The target is the bacterial protein CheW.

Target sequence: MQTAQQQQQQHAGTEMVQLATFFLGDELFGVNTLHVQEILTYQEITSVPLAPDYVRGLINLRGQIVTVIDLRCRLGFEKLPDEKTSMNLIVNSDEGLMSLLVDNIGNVLDIPVDRLVPPPGTIRGVAVHYIQDVCQLEDELLIVLDLQSVLQLA

Starting binder sequence: MSERRAILALRRRGKIYRAEVTEAEERNGVLRVRFVFDDVTEEELEELRREKFEGPEAEVERRR

All structures and binding effects here were predicted from computer-generated interfaces, and none was measured.

Following L8K and E26H in the first trial, the binder was predicted to bind CheW more weakly. The mutations put a charge in place of a leucine on the binder's first strand and removed one from its second. Neither the starting design nor the variant could be placed reliably on the target, so no contacts explained the decline.

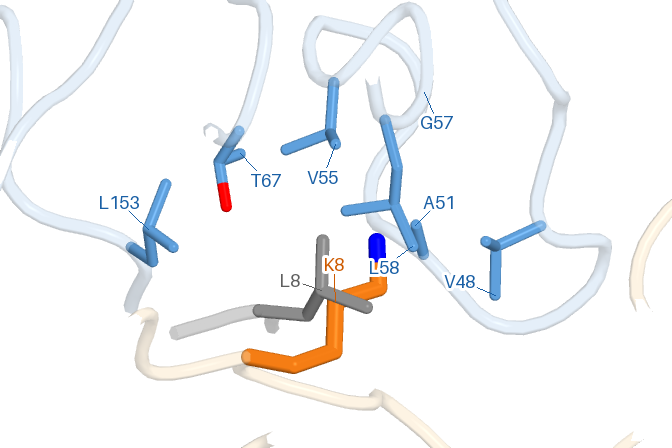
L8K near target V48, V55 and L58, with the old side chain in gray, the new one in orange and target residues in blue. Dashes in these pictures mark polar contacts in a single prediction; the text goes by what most predictions agree on, which may be fewer bonds.

In trial 2, E26L and E54I made the binder worse in the prediction. Acidic residues on its second strand and its helix became hydrophobic, but the added nonpolar surface did not produce a well-defined complex.

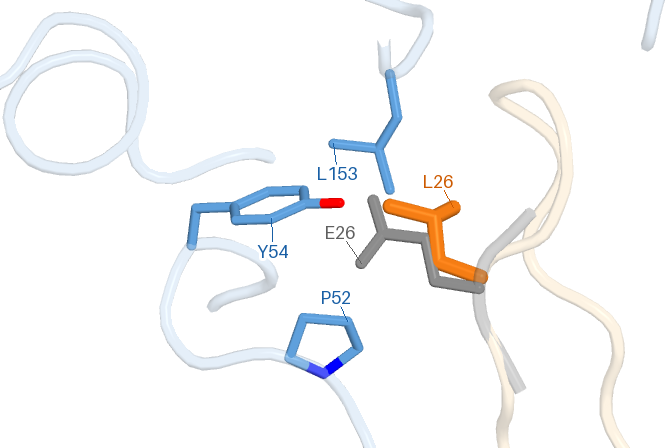
E26L with target P52, Y54 and L153, the old binder overlaid on the new pose.

Evaluating R11K with L31V in trial 3 suggested poorer binding. Both were conservative, keeping a positive charge on the first strand and a hydrophobic side chain on the third. The binder's placement remained uncertain, leaving the cause unknown.

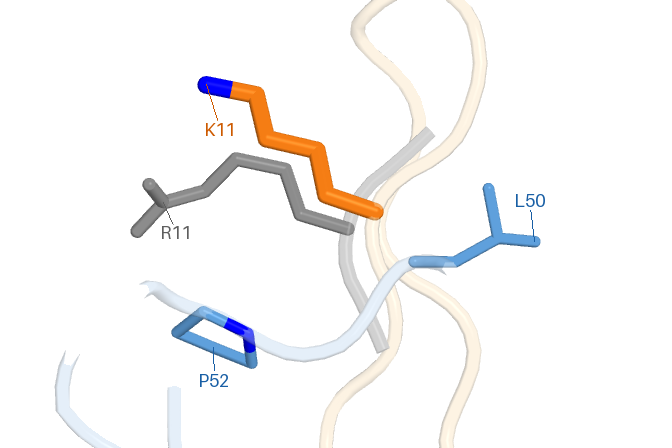
R11K beside target L50 and P52.

In trial 4, A6L and L8V appeared to compromise predicted binding. They enlarged a loop residue near the binder's N-terminus and shortened a nearby strand residue, again with no dependable contacts to interpret.

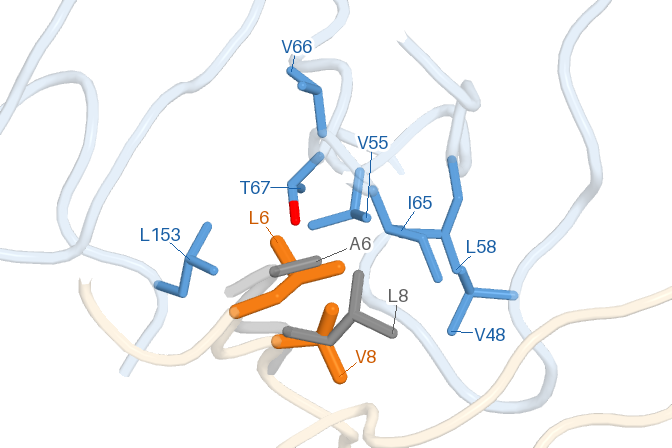
A6L and L8V near target V48, V55, I65 and T67.

The R11I and F53Y variant of trial 5 was predicted to be about as good a binder as the parent sequence. It gained a β-branched residue on the first strand and a hydroxyl on the helix. Its position on CheW stayed unresolved, and neither mutation was kept.

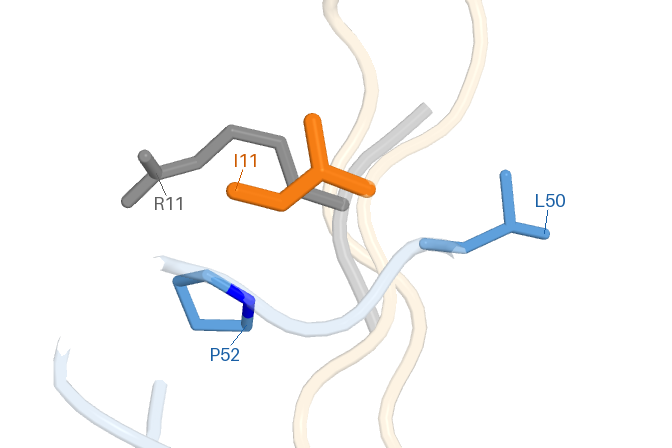
R11I beside target L50 and P52.

Following R11L and E54L in trial 6, modelled binding was weaker. Two charged binder residues became leucines, still without a credible binding mode. Both variants that made position 54 hydrophobic had fallen behind, although each carried a second mutation.

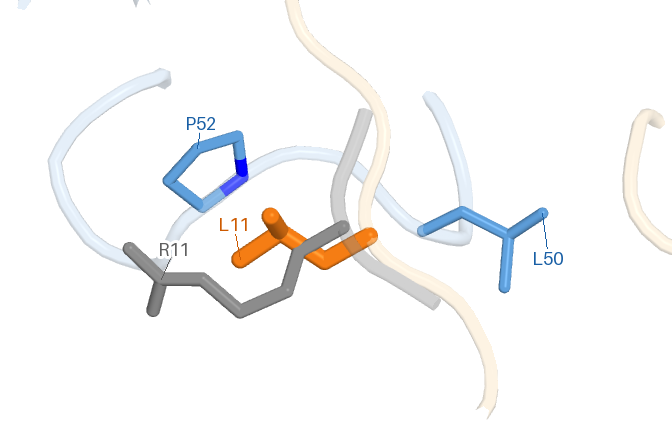
R11L beside target L50 and P52.

In trial 7, V33E and P56R lowered the binder's expected affinity. They added charges to the third strand and the loop after the helix. Glutamate may have disturbed the binder's own sheet, but no trustworthy interface was available to judge from, and the starting design remained the parent sequence.

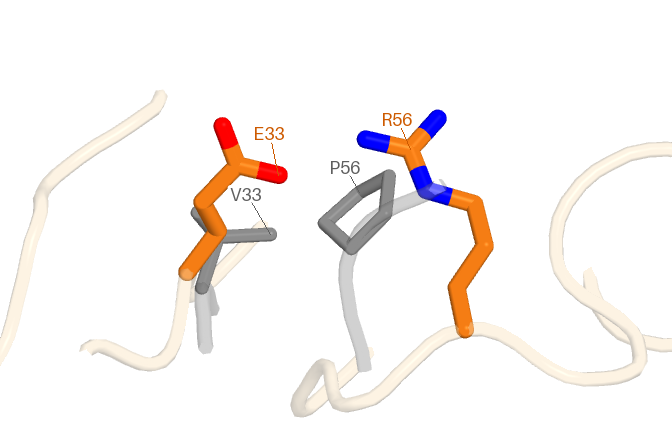
V33E and P56R, the old binder overlaid on the new pose, with no target residue close enough to show.

Modelling A9P with P56M in trial 8 suggested far better binding, and a well-defined complex appeared for the first time. Binder P9, on the first strand, nestled against target P52, V55 and L153, while M56 reached from its loop to target T46 and V48. Proline's compact ring and methionine's flexible chain both plausibly suited these largely nonpolar surfaces, though their contributions could not be separated. Both were carried into the new parent sequence.

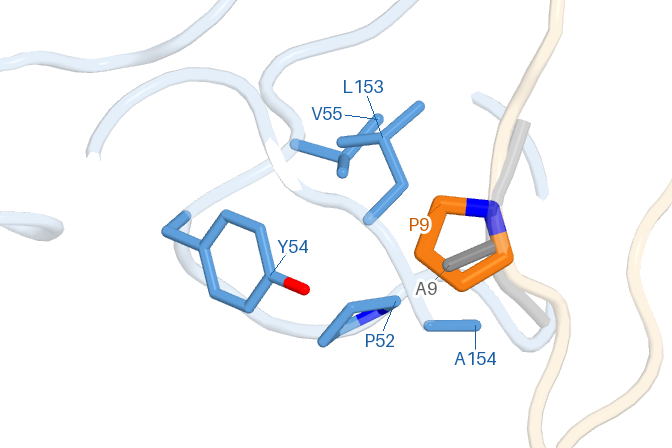
A9P among target P52, Y54, V55, L153 and A154.

In trial 9, L10S and L31G appeared to compromise predicted binding severely. Binder L10 had rested against target L50 and A51, and L31, on the third strand, against target T46, L58 and I65. With serine and glycine there, the model no longer settled on a complex. The pair probably removed too much hydrophobic contact, and glycine may also have loosened the sheet.

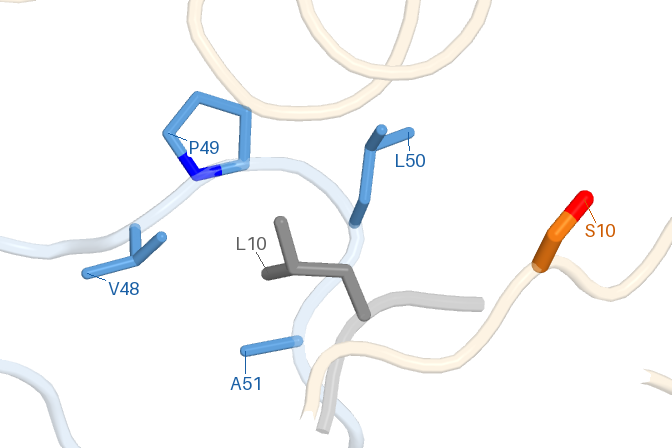
L10S near target V48, P49, L50 and A51, the variant overlaid on the earlier design's pose.

The R4Q and L10N variant of trial 10 was a worse binder than the parent sequence in the model. Binder residue 4 moved from target N92 to Q64, and N10 kept target L50 but lost A51. As the binder shifted, its R11 met target P52 and formed a salt bridge with D53, and its I16 reached target L153. However, binder I7, L8 and M56 lost target L153, V55 and V48, respectively. The new contacts apparently did not make up for the hydrophobic ones surrendered.

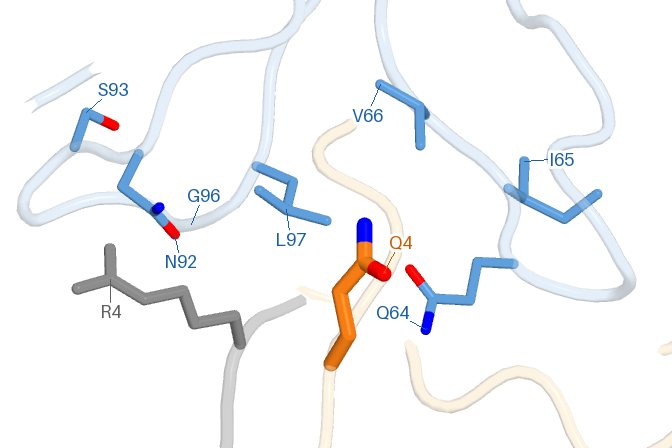
R4Q near target Q64, I65, N92 and L97.

Following A6V and F53V in trial 11, the binder was expected to bind much more weakly. Binder A6 had sat against target I65, whereas valine only grazed I65, T67 and E95, and the hydrogen bond from the neighbouring I7 backbone to target T67 disappeared. On the helix, V53 still touched target P49, as phenylalanine had. A branched residue at position 6 may have held the backbone away from CheW, although F53V could also have contributed.

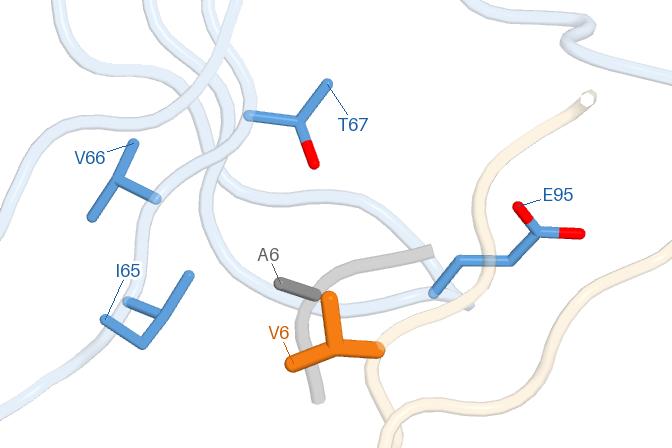
A6V beside target I65, V66, T67 and E95.

In trial 12, R4H and R11V made the binder far better in the prediction. Binder H4 lay against target Q64 instead of N92, and V11 retained the backbone-to-backbone hydrogen bond that arginine had made with target L50. The contacts did little to explain so large a gain, since glutamine at position 4 had also reached Q64. Valine's preference for strands might have steadied the backbone, but neither mutation was tested alone. Both entered the parent sequence.

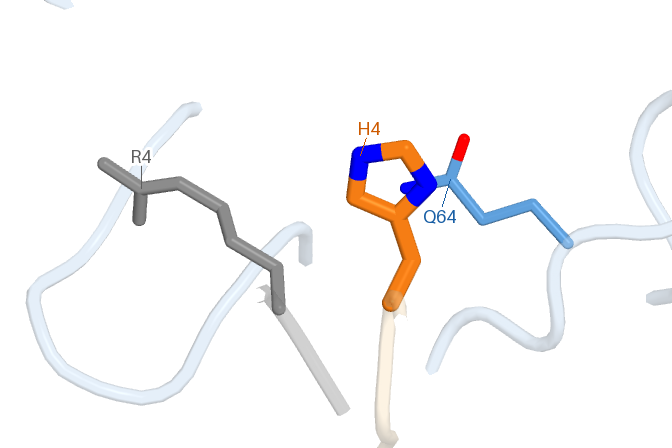
R4H beside target Q64, the old binder overlaid on the new pose.

Evaluating R18H with E51M in trial 13 suggested much poorer binding. Binder R18, on the second strand, had formed a salt bridge with target E95, and helix residue E51 had leaned on target L50. The variant could not be docked with confidence. Histidine, shorter and mostly uncharged, was an unlikely substitute in that salt bridge, but either mutation could have caused the loss.

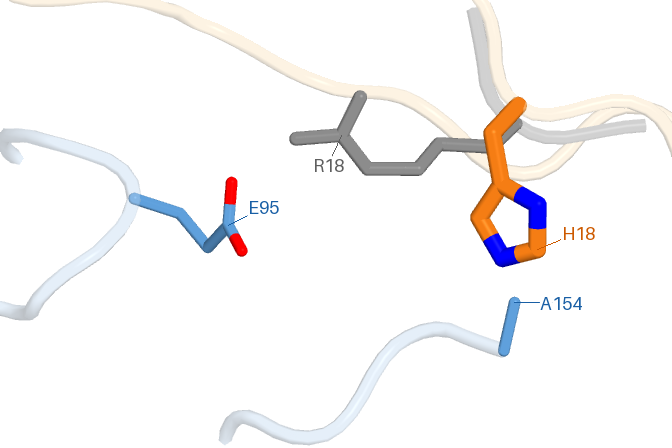
R18H near target E95 and A154, the variant overlaid on the earlier design's pose.

In trial 14, G55H and M56F appeared to reduce predicted binding sharply. At the end of the binder's helix, G55 had only brushed target T46, and histidine merely added a glancing contact with S47. Binder F56 kept methionine's contacts with target T46 and V48 and added P49, yet binder L31 lost target L58 and F35 lost V48. The two rings may have propped the third strand away from the target.

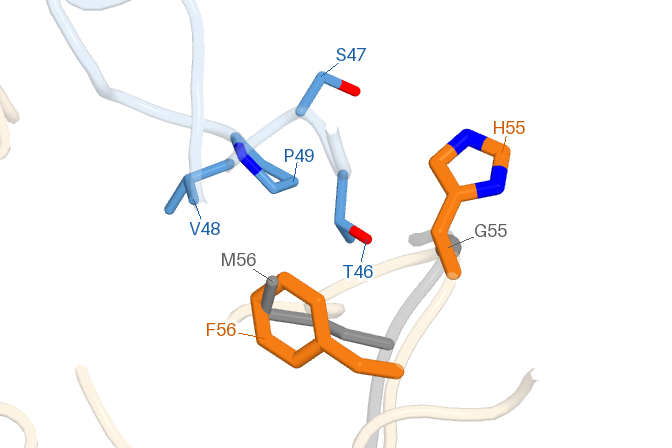
G55H and M56F beside target T46, S47, V48 and P49.

The I7Y and A24Q variant of trial 15 was computed to be a much worse binder than the parent sequence. Binder Y7 kept the backbone hydrogen bond to target T67 and the contact with E95, but lost L153. On the second strand, Q24 retained alanine's contact with target I65, added G63 and Q64, and hydrogen-bonded to the G63 backbone. Binder F35 again lost target V48, suggesting that the added bulk disturbed the central hydrophobic fit.

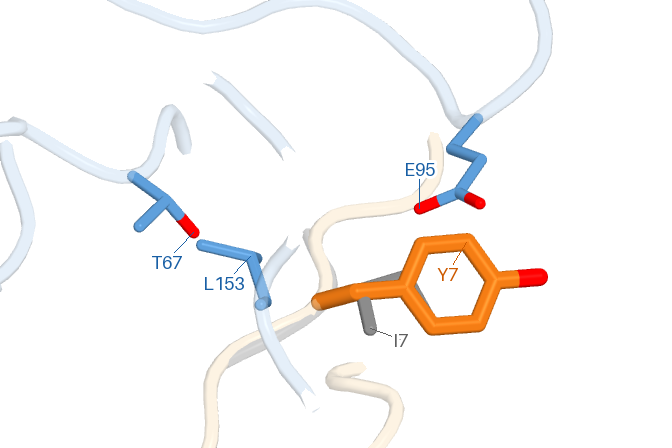
I7Y near target T67, E95 and L153.

Following L10E and M56K in trial 16, predicted binding was far weaker, and no reliable complex remained. Charges replaced the binder's leucine against target L50 and A51 and its methionine against target T46 and V48. Burying charged groups on such surfaces is costly, which probably accounted for the decline.

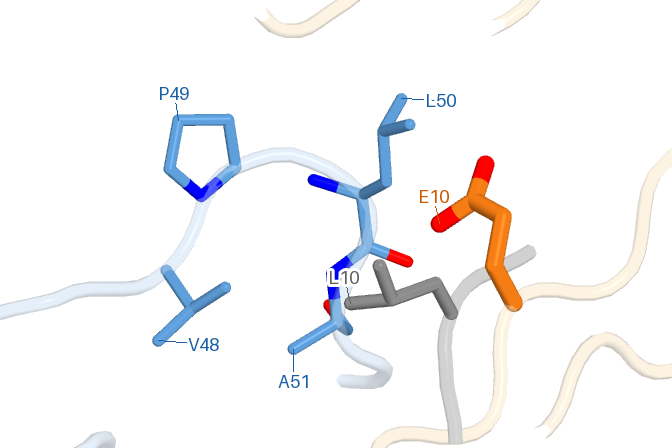
L10E near target V48, P49, L50 and A51, the variant overlaid on the earlier design's pose.

In trial 17, I7R and K52L improved the binder's predicted affinity. Binder R7 kept the backbone hydrogen bond to target T67 while giving up isoleucine's contacts with E95 and L153. On the helix, K52 had made no consistent contact, whereas leucine met target P49, a suitably nonpolar partner. Binder H4 also gained hydrogen bonds to the backbones of target I65 and L97 and a contact with G96. These gains seemed to outweigh the loss of binder R18's salt bridge with target E95, V21's contact with target I65 and F53's with target P49. Both mutations were kept, with their separate effects unknown.

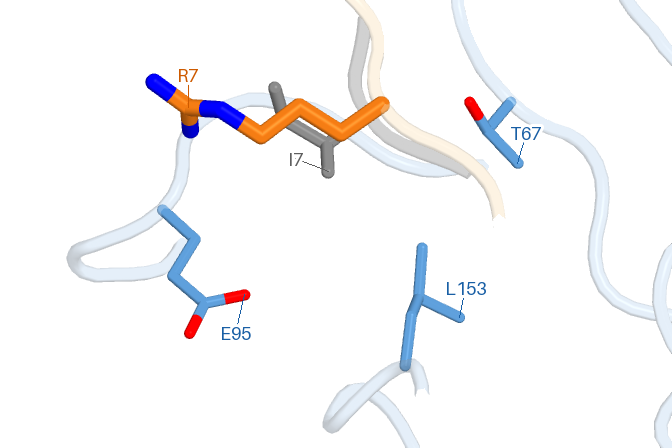
I7R near target T67, E95 and L153.

This was the best design overall, combining R4H, I7R, A9P, R11V, K52L and P56M. It had a confidently modelled interface and was predicted to bind far better than the start.

Final binder sequence: MSEHRARLPLVRRGKIYRAEVTEAEERNGVLRVRFVFDDVTEEELEELRRELFEGMEAEVERRR

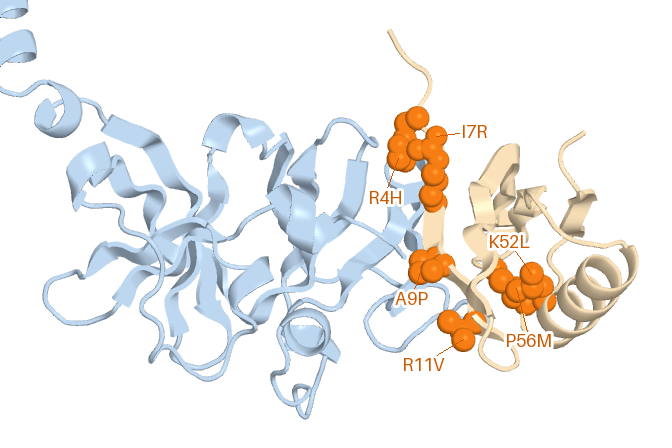
The final complex, with CheW in pale blue, the binder in pale orange and side chains that differ from the start as orange spheres.

The predictions favored a binder that covered CheW's hydrophobic surface with closely fitting nonpolar side chains. On the binder's first strand, L8 met target V48 and V55, P9 met P52, V55, L153 and A154, and L10 met L50 and A51. On the third strand, binder L31 and F35 covered target T46, V48, L58 and I65. Binder L52 and M56 supplied aliphatic contacts around target P49 and V48, while the small A6 and A24 lay against target I65.

Hydrogen bonds framed this patch. The backbones of binder residues 7 and 11 bonded to target T67 and L50, and each position accepted either a branched hydrophobic residue or arginine. Binder H4 bonded to the backbones of target I65 and L97, R18 to that of target A154, and E26 to target N60. The salt bridge to target E95 appeared dispensable.

Because mutations always came in pairs, the warnings for single positions remained inferences. The predictions disfavored polar or charged residues at binder position 10, charges at 56, glycine at 31, and added bulk at 6, 24 or the 55–56 pair. Extra peripheral contacts were no help to predicted binding in variants that lost hydrophobic contact with target V48.